The target is an HK97 gp10 family phage protein from Alcaligenaceae.

Target sequence: MKTQIKADFTDVFAKLNGLEQAAKEHLPRSMAVAGGTVIRDEAKARAPVFDGSTALTSGKNKDRPPVPGLLRDAIYLAFADKRSALSIGLATYSVAWNAAKAPHGHLIEFGHWRINKIMKDKDGNWHPTKERLSAPKWVPAVPFLRPAYEAVGQRAVQAMLDRGQVRLAEIMANPESLKAYK

Starting binder: MRRARIRITVLPGGILITLEEYDDDEEENEILVNDDEEEEEEVGFYSDYTDDDAEEAYLQYIQ

Computed backbone of the complex, before any changes:
Amino acid sequence: MKTQIKADFTDVFAKLNGLEQAAKEHLPRSMAVAGGTVIRDEAKARAPVFDGSTALTSGKNKDRPPVPGLLRDAIYLAFADKRSALSIGLATYSVAWNAAKAPHGHLIEFGHWRINKIMKDKDGNWHPTKERLSAPKWVPAVPFLRPAYEAVGQRAVQAMLDRGQVRLAEIMANPESLKAYK
Amino acid sequence: MRRARIRITVLPGGILITLEEYDDDEEENEILVNDDEEEEEEVGFYSDYTDDDAEEAYLQYIQ
């Protein structure tokens, strides 16, 4: 299911038509980063952080043990090259989490069905077992990405519009500032 | 594996922000934005963790 927020950018884009091609390619990226940063930071603030880590004894977690803040620190803002066409002023960015770093992100965002019993060891740490529950247990979501979108999506749009006006004025006053970007 | 992302698109005539769900076999390489660094790294690596690995990592959140 998609949810979307739209905003008109026509007035700023008309001013771009009188500028060098480099400005037309740079300005949408600068705007998208400003908005994406608002959303990324909110998602990081909402991501749960466990209070410590213990040595895990099996699988990939033994070799790459989770640390406090792993999910929060796996949340990123990235340029979606395949979904962009900078030559025509189309820039696309994504906010998501890196599943190669935080394998459990989807369990937290969406919730999941747990099918196996868990046990508590003598140190108070929970561990999975291979014994089945008599019926699967639903573990509710603690979402972090969807609520960030809902909470700050409109703020992100405003940040993008504000950034567009500021960055345009900067480029017009000092075209040398474009040298820091491709 | 079930995934979600927020897409931010600036294009002629508009701004669009969408919340999307997708399957991880649809991942595409993307280029990280780092506030303080000029180097760029690709993102889009898929997890090699099993479902059991993911559940074990989740259990770190249970008191």
């Amino acid at each position: 299911m998609k949810t979307q927020i739209k905003a008109d950018f026509t007035d700023v884009f008309a001013k771009l038509n009188g500028l060098e091609q480099a400005a037309k390619e740079h300005l949408p990226r600068s705007m998208a980063v400003a908005g994406g940063t608002v959303i990324r930071d909110e998602a990081k603030a909402r991501a749960p952080v466990f209070d410590g880590s213990t040595a895990l004894t099996s699988g990939k977690n033994k070799d790459r043990p989770p640390v406090p803040g792993l999910l929060r620190d796996a949340i990123y803002l990235a340029f979606a090259d395949k979904r962009s066409a900078l030559s025509i002023g189309l820039a696309t960015y994504s906010v998501a989490w890196n599943a190669a770093k935080a394998p459990h992100g989807h369990l937290i965002e969406f919730g999941h069905w747990r099918i196996n019993k868990i046990m508590k060891d003598k140190d108070g740490n929970w561990h999975p077992t291979k014994e089945r529950l008599s019926a699967p247990k639903w573990v509710p979501a603690v979402p972090f990405l969807r609520p960030a979108y809902e909470a700050v999506g409109q703020r992100a749009v405003q940040a993008m519009l504000d950034r567009g006006q500021v960055r345009l004025a900067e480029i017009m006053a000092n075209p040398e500032s474009l040298k820091a970007y491709k | 594996m079930r995934r979600a992302r927020i897409r931010i698109t600036v294009l002629p005539g508009g701004i669009l922000i969408t919340l999307e769900e997708y399957d991880d076999d649809e991942e595409e390489n993307e280029i990280l934005v780092n506030d303080d660094e000029e180097e760029e790294e690709e993102v889009g690596f898929y997890s090699d963790y099993t479902d059991d690995d993911a559940e074990e990592a989740y259990l770190q959140y249970i008191q």

All structures and effects on binding described here are computed, and only experiments could confirm them.

Problem. What happens when the binder takes arginine in place of Met1, proline in place of Leu19 and threonine in place of Ile31? Met1 touches target His106, while Leu19 and Ile31 pair their backbones with target Thr3 and Phe79, respectively.

Solution. Predicted binding is essentially unchanged, and the starting design remains the incumbent. Arg1 still meets target His106, and Thr31 keeps its backbone pairing. Pro19, lacking an amide hydrogen, loses its pairing but lies against target Arg146 and Tyr149, as leucine does.

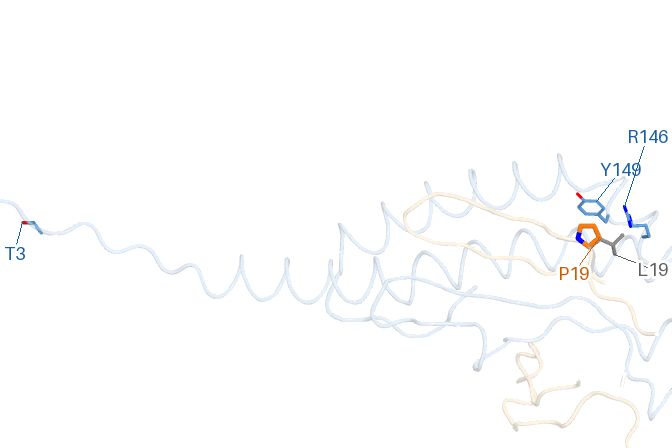
Proline in place of Leu19 near target Thr3, Arg146 and Tyr149, with the old side chain gray, the new one orange and target residues blue. These views use one predicted model apiece and draw its polar contacts as dashes; the description keeps to bonds found in a majority of the models.

Problem. Does the binder benefit from isoleucine in place of Val43, aspartate in place of Phe45 and lysine in place of Tyr46? Val43 touches target Tyr76, Phe45 has no lasting partner, and Tyr46 grazes target Ala100.

Solution. The prediction is about level, so the incumbent stays. Ile43 additionally reaches target Asn98, and Asp45 hydrogen-bonds to target Tyr76. Contacts from this loop may be too exposed to add much.

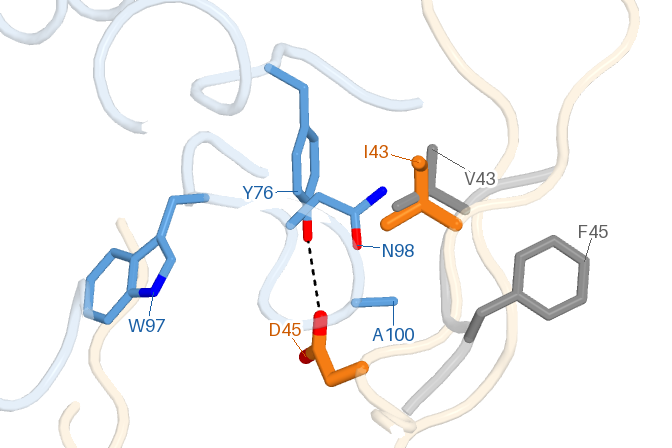
Isoleucine in place of Val43 and aspartate in place of Phe45, near target Tyr76 and Asn98.

Problem. What about arginine in place of Glu21, phenylalanine in place of Tyr61 and leucine in place of Gln63? Glu21 touches target Phe110, and Gln63 brushes target Trp126. Tyr61, on the binder's helix, nestles among target Pro48, Val49, Phe50 and Ile108 and hydrogen-bonds to His104.

Solution. The variant comes out behind in the prediction. Leu63 rests on target Trp126, but Arg21 finds no partner, and Phe61 loses the hydrogen bond and part of the pocket. The missing hydroxyl may matter.

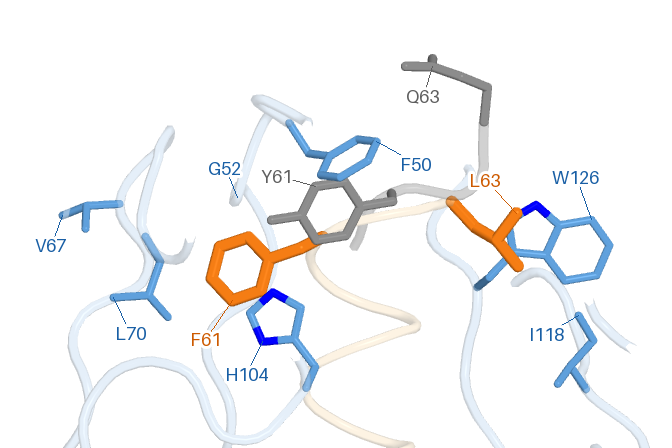
Phenylalanine in place of Tyr61 and leucine in place of Gln63, near target Phe50, His104 and Trp126.

Problem. How does the binder fare with tyrosine in place of Glu40 and valine in place of both Tyr58 and Tyr61? Glu40 has no steady partner, Tyr58 lies against target Leu107, Ile108, His112 and Val139, and Tyr61 occupies its pocket.

Solution. This step is predicted to diminish binding. Tyr40 stays unengaged, Val58 loses target Val139, and Val61 keeps only target Pro48 and Phe50. Valine is probably too short to replace these rings.

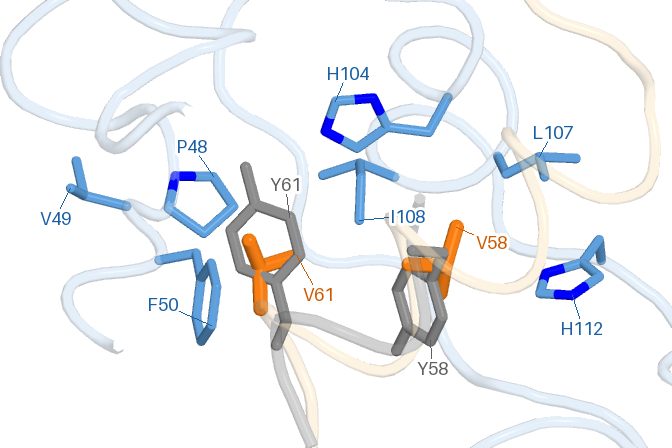
Valine in place of Tyr58 and Tyr61, near target Phe50, His104 and Ile108.

Problem. What follows from leucine in place of Arg2, histidine in place of Arg7 and glutamine in place of Glu20? Arg2 touches target Phe110, and Glu20 is free. Arg7 hydrogen-bonds to target Ser94, close to the like charge of target Arg83.

Solution. The combination is computed to be unfavorable. Leu2 and His7 preserve the Phe110 and Ser94 contacts, and Gln20 only skims the target. Binder Arg3 and Ala4 lose some packing, but the cause remains unclear.

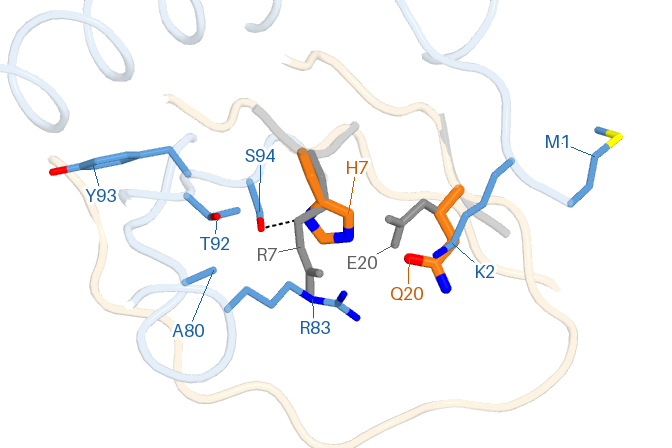
Histidine in place of Arg7 and glutamine in place of Glu20, near target Arg83, Thr92 and Ser94.

Problem. Where does the binder stand with proline in place of Leu32, phenylalanine in place of Val33 and lysine in place of Gln60? Leu32 touches target Tyr76, Val33 meets target Leu77, Ala78 and Tyr93, and Gln60 rests on target Phe50.

Solution. It comes out behind in the prediction. Pro32 loses target Tyr76, Phe33 loses Ala78 and Tyr93, and Lys60 leaves Phe50 for Leu56, Arg64 and Pro66. Giving up these aromatic partners could explain the decline.

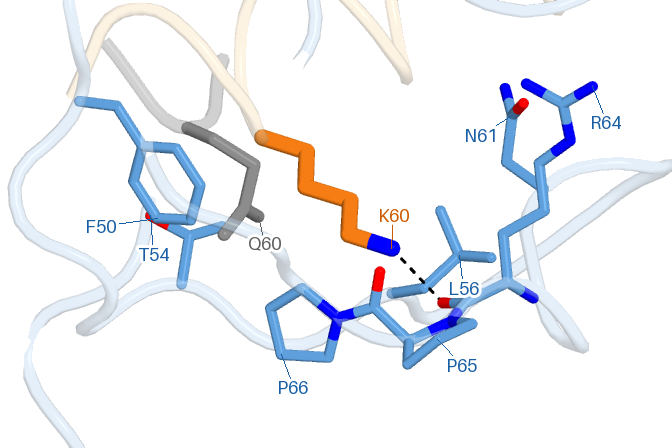
Lysine in place of Gln60, near target Phe50, Leu56, Arg64 and Pro66.

Problem. What is the effect of lysine in place of Arg3, glutamate in place of Ile8 and aspartate in place of Leu59? Arg3 hydrogen-bonds to the backbone of target Trp97. Ile8 sits among target Ala32, Gly36, Ile39 and Met160, and Leu59 against target Ile118, Trp126, His127 and Pro128.

Solution. These changes are predicted to diminish binding. Lys3 drops the hydrogen bond, Glu8 brings charge into a greasy pocket, and Asp59 trades most of its packing for a salt bridge with target Arg114. The new polar contacts probably cannot repay the cost of shedding water.

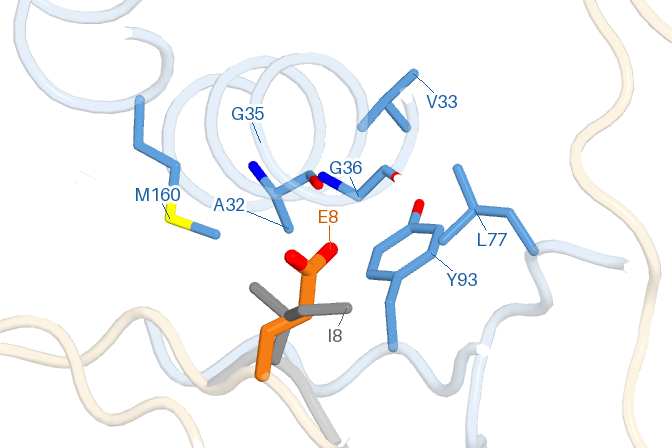
Glutamate in place of Ile8, near target Ala32, Gly36, Tyr93 and Met160.

Problem. What if proline in place of Leu19 returns, now with glutamate in place of Leu32 and glutamate in place of Asp52? Leu19 contacts target Thr3, Arg146 and Tyr149, Leu32 touches target Tyr76, and Asp52 has no regular partner.

Solution. The step is predicted to boost binding, and all three changes enter the new incumbent. Pro19 touches the same residues without the backbone bond, Glu32 keeps target Tyr76, and Glu52 grazes target Pro128. Binder Glu56 and Tyr61 gain hydrogen bonds to target His127 and the Pro48 backbone. The helix may sit better, though no single change can be credited.

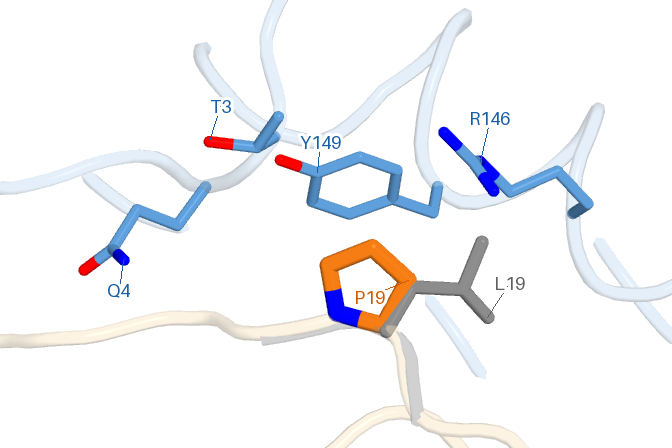
Proline in place of Leu19, near target Thr3, Arg146 and Tyr149.

Problem. How does this incumbent respond to lysine in place of Arg2, phenylalanine in place of Val33 and aspartate in place of Tyr46? The old residues touch target Phe110, target Leu77 and Tyr93, and, faintly, target Ala100, respectively.

Solution. The result is computed to be unfavorable. Lys2 and Asp46 behave much like their predecessors, but Phe33 again loses target Tyr93, suggesting that a ring fits poorly here. The helix's newly gained hydrogen bonds also disappear.

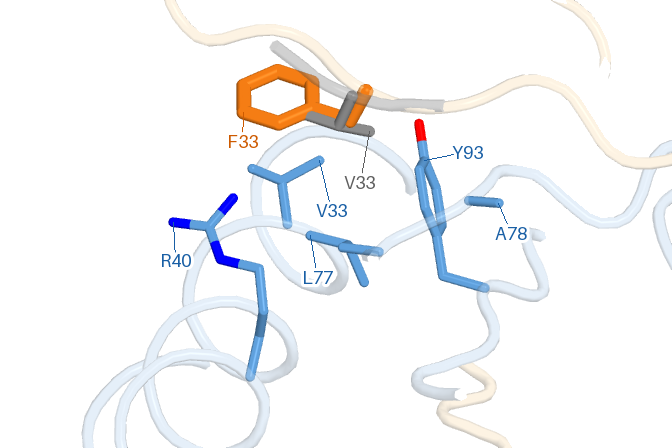
Phenylalanine in place of Val33, near target Leu77 and Tyr93.

Problem. What comes of leucine in place of Arg7, tryptophan in place of Ile8 and isoleucine in place of Tyr61? Arg7 bonds to target Ser94, Ile8 fills the pocket by target Ala32, and Tyr61 bonds to target Pro48 and His104.

Solution. The variant comes out far behind in the prediction. Leu7 loses its hydrogen bond, and Ile61 keeps only target Phe50. Trp8 reaches further, to target Leu77 and Val95, but binder Val10 and Ile15 lose target Met31, so its bulk may push neighbors away.

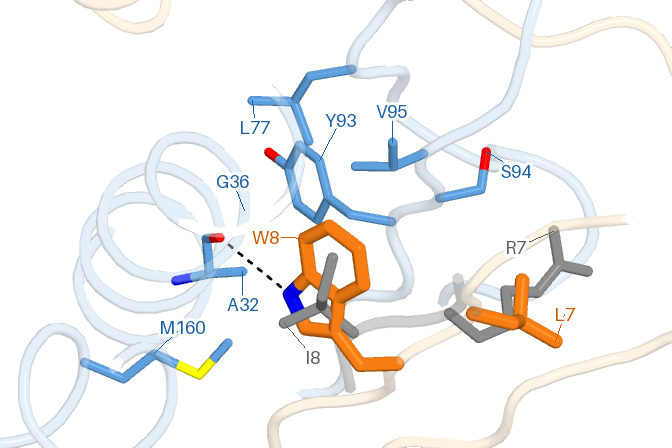
Tryptophan in place of Ile8 and leucine in place of Arg7, near target Ala32, Leu77 and Ser94.

Problem. What happens with asparagine in place of Arg7, histidine in place of Tyr49 and valine in place of Ile62? Arg7 contacts target Thr92 and Ser94, Tyr49 lies against target Lys60, Arg64 and Pro103, and Ile62 touches target Trp126.

Solution. Together they are predicted to diminish binding sharply. Asn7 switches to target Arg83, His49 gains hydrogen bonds but loses target Lys60, and Val62 lets go of target Trp126. Lost packing plausibly outweighs the new bonds.

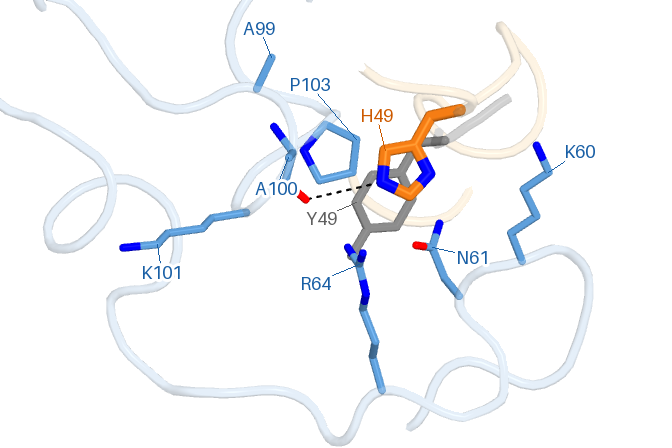
Histidine in place of Tyr49, near target Lys60, Arg64, Ala100 and Pro103.

Problem. How do methionine in place of Pro12, aspartate in place of Glu39 and phenylalanine in place of Leu59 perform? Pro12, between the binder's strands, touches target Phe13. Glu39 hardly reaches the target, and Leu59 lies on the patch around target Trp126.

Solution. They are computed to be unfavorable. Phe59 keeps leucine's partners and Asp39 is free, but Met12 loses target Phe13, and binder Ile15 unpairs from target Ala7. Proline may help shape this turn.

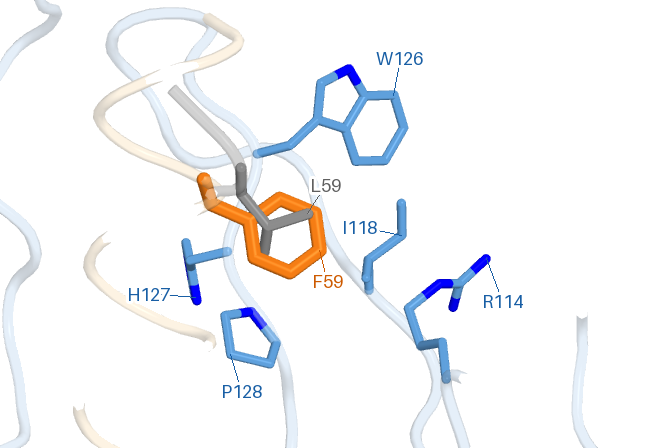
Phenylalanine in place of Leu59, near target Ile118, Trp126, His127 and Pro128.

Problem. What results from leucine in place of Ala4, valine in place of Leu16 and lysine in place of Tyr46? Ala4 touches target Trp97 and Phe110, Leu16 touches target Gln4 and Lys6, and Tyr46 skims target Ala100.

Solution. This design comes out ahead in the prediction and becomes the incumbent, carrying all three changes. Leu4 extends to target Glu109, Leu145 and Arg146, and binder Glu21 forms a salt bridge with that arginine. Val16 keeps only target Lys6, and Lys46 is free. Filling space beside the target's aromatic rings is the likeliest benefit, although that change is not tested alone.

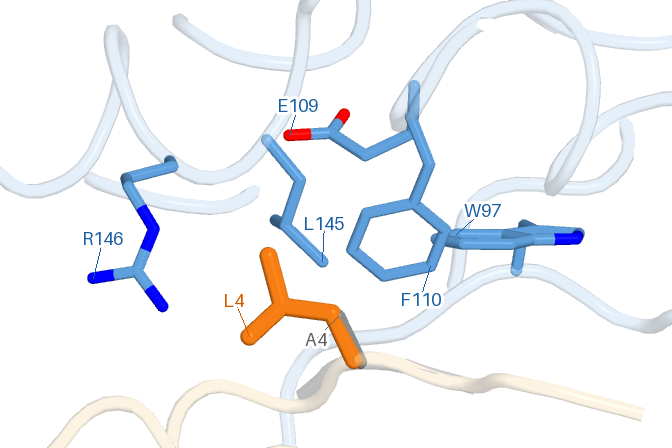
Leucine in place of Ala4, near target Trp97, Phe110, Leu145 and Arg146.

Problem. What about leucine in place of Val16, valine in place of Ala54 and lysine in place of Glu56? Val16 touches target Lys6, Ala54 touches target Pro103, and Glu56 hydrogen-bonds to target Ser58 and Asn61.

Solution. The step is computed to be strongly unfavorable. Leu16 regains target Gln4, and Val54 adds target His104 and Leu107, but Lys56 loses glutamate's hydrogen bonds. Reversing the charge probably loosens the helix, and valine, a poorer helix former than alanine, may contribute.

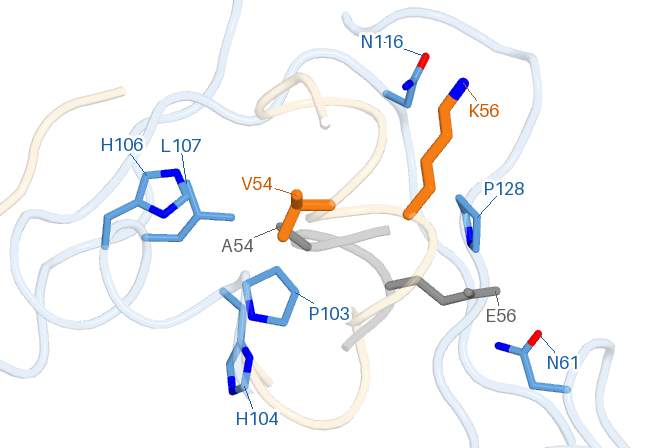
Lysine in place of Glu56 and valine in place of Ala54, near target Asn61, Pro103 and Pro128.

Problem. How does the binder do with glutamine in place of Leu4, valine in place of Ile17 and serine in place of Tyr49? Leu4 lies between target Trp97 and Arg146, Ile17 touches target Ile39, Tyr149 and Val157, and Tyr49 meets target Lys60, Arg64 and Pro103.

Solution. It comes out behind in the prediction. Gln4 loses target Glu109 and Arg146, Val17 loses target Ile39 and Val157, and Ser49 loses target Lys60. Smaller or more polar side chains likely leave these sites underfilled.

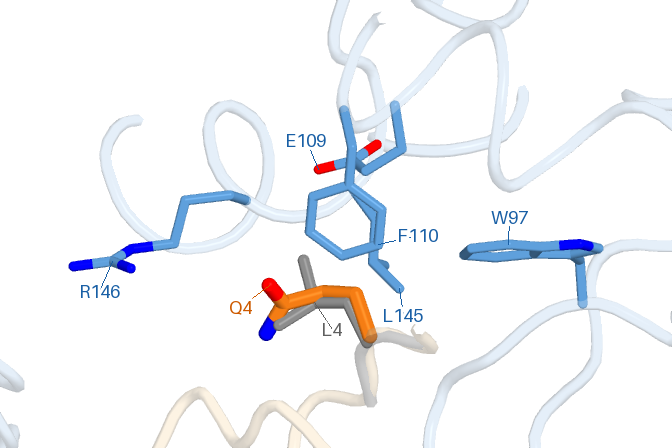
Glutamine in place of Leu4, near target Trp97, Glu109, Phe110 and Arg146.

The best design is therefore the incumbent carrying Leu4, Val16, Pro19, Glu32, Lys46 and Glu52. It comes out far ahead of the start in the prediction, with a confidently modelled interface.

Final binder: MRRLRIRITVLPGGIVITPEEYDDDEEENEIEVNDDEEEEEEVGFKSDYTDEDAEEAYLQYIQ

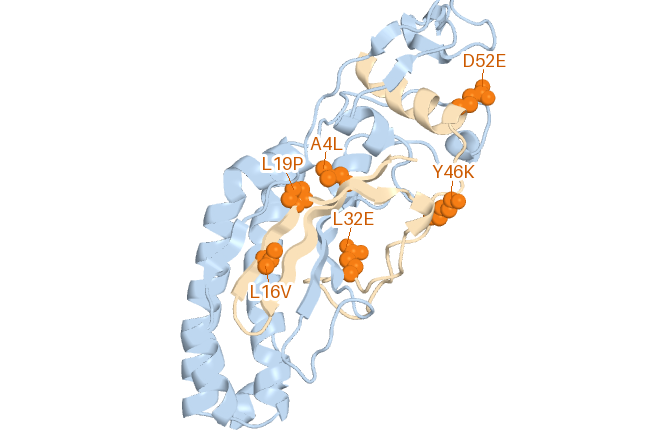
The final complex, with the target pale blue, the binder pale orange and side chains that differ from the start as orange spheres.

What does this target want? The predictions favor binder strands that pair with its backbone and present medium-sized hydrophobic side chains: Leu4 by target Trp97 and Phe110, with Ile6, Ile8, Val10, Ile15 and Ile17 along the surface formed by target Ala32, Ile39, Tyr149 and Met160. In the binder's loops, they favor Pro12, a compact Val33 and an aromatic Tyr49. On its helix, they favor Glu56 for hydrogen bonds, a nonpolar residue at 59, and tyrosines at 58 and 61, the latter bonding to target His104.

Since the changes come in groups, the cautions are inferences. The predictions argue against charge or great bulk at binder position 8, a ring at 33, a positive charge at 56, and replacing Tyr61 or Arg7, despite the latter's like-charged neighbor. Extra contacts alone do not ensure better predicted binding.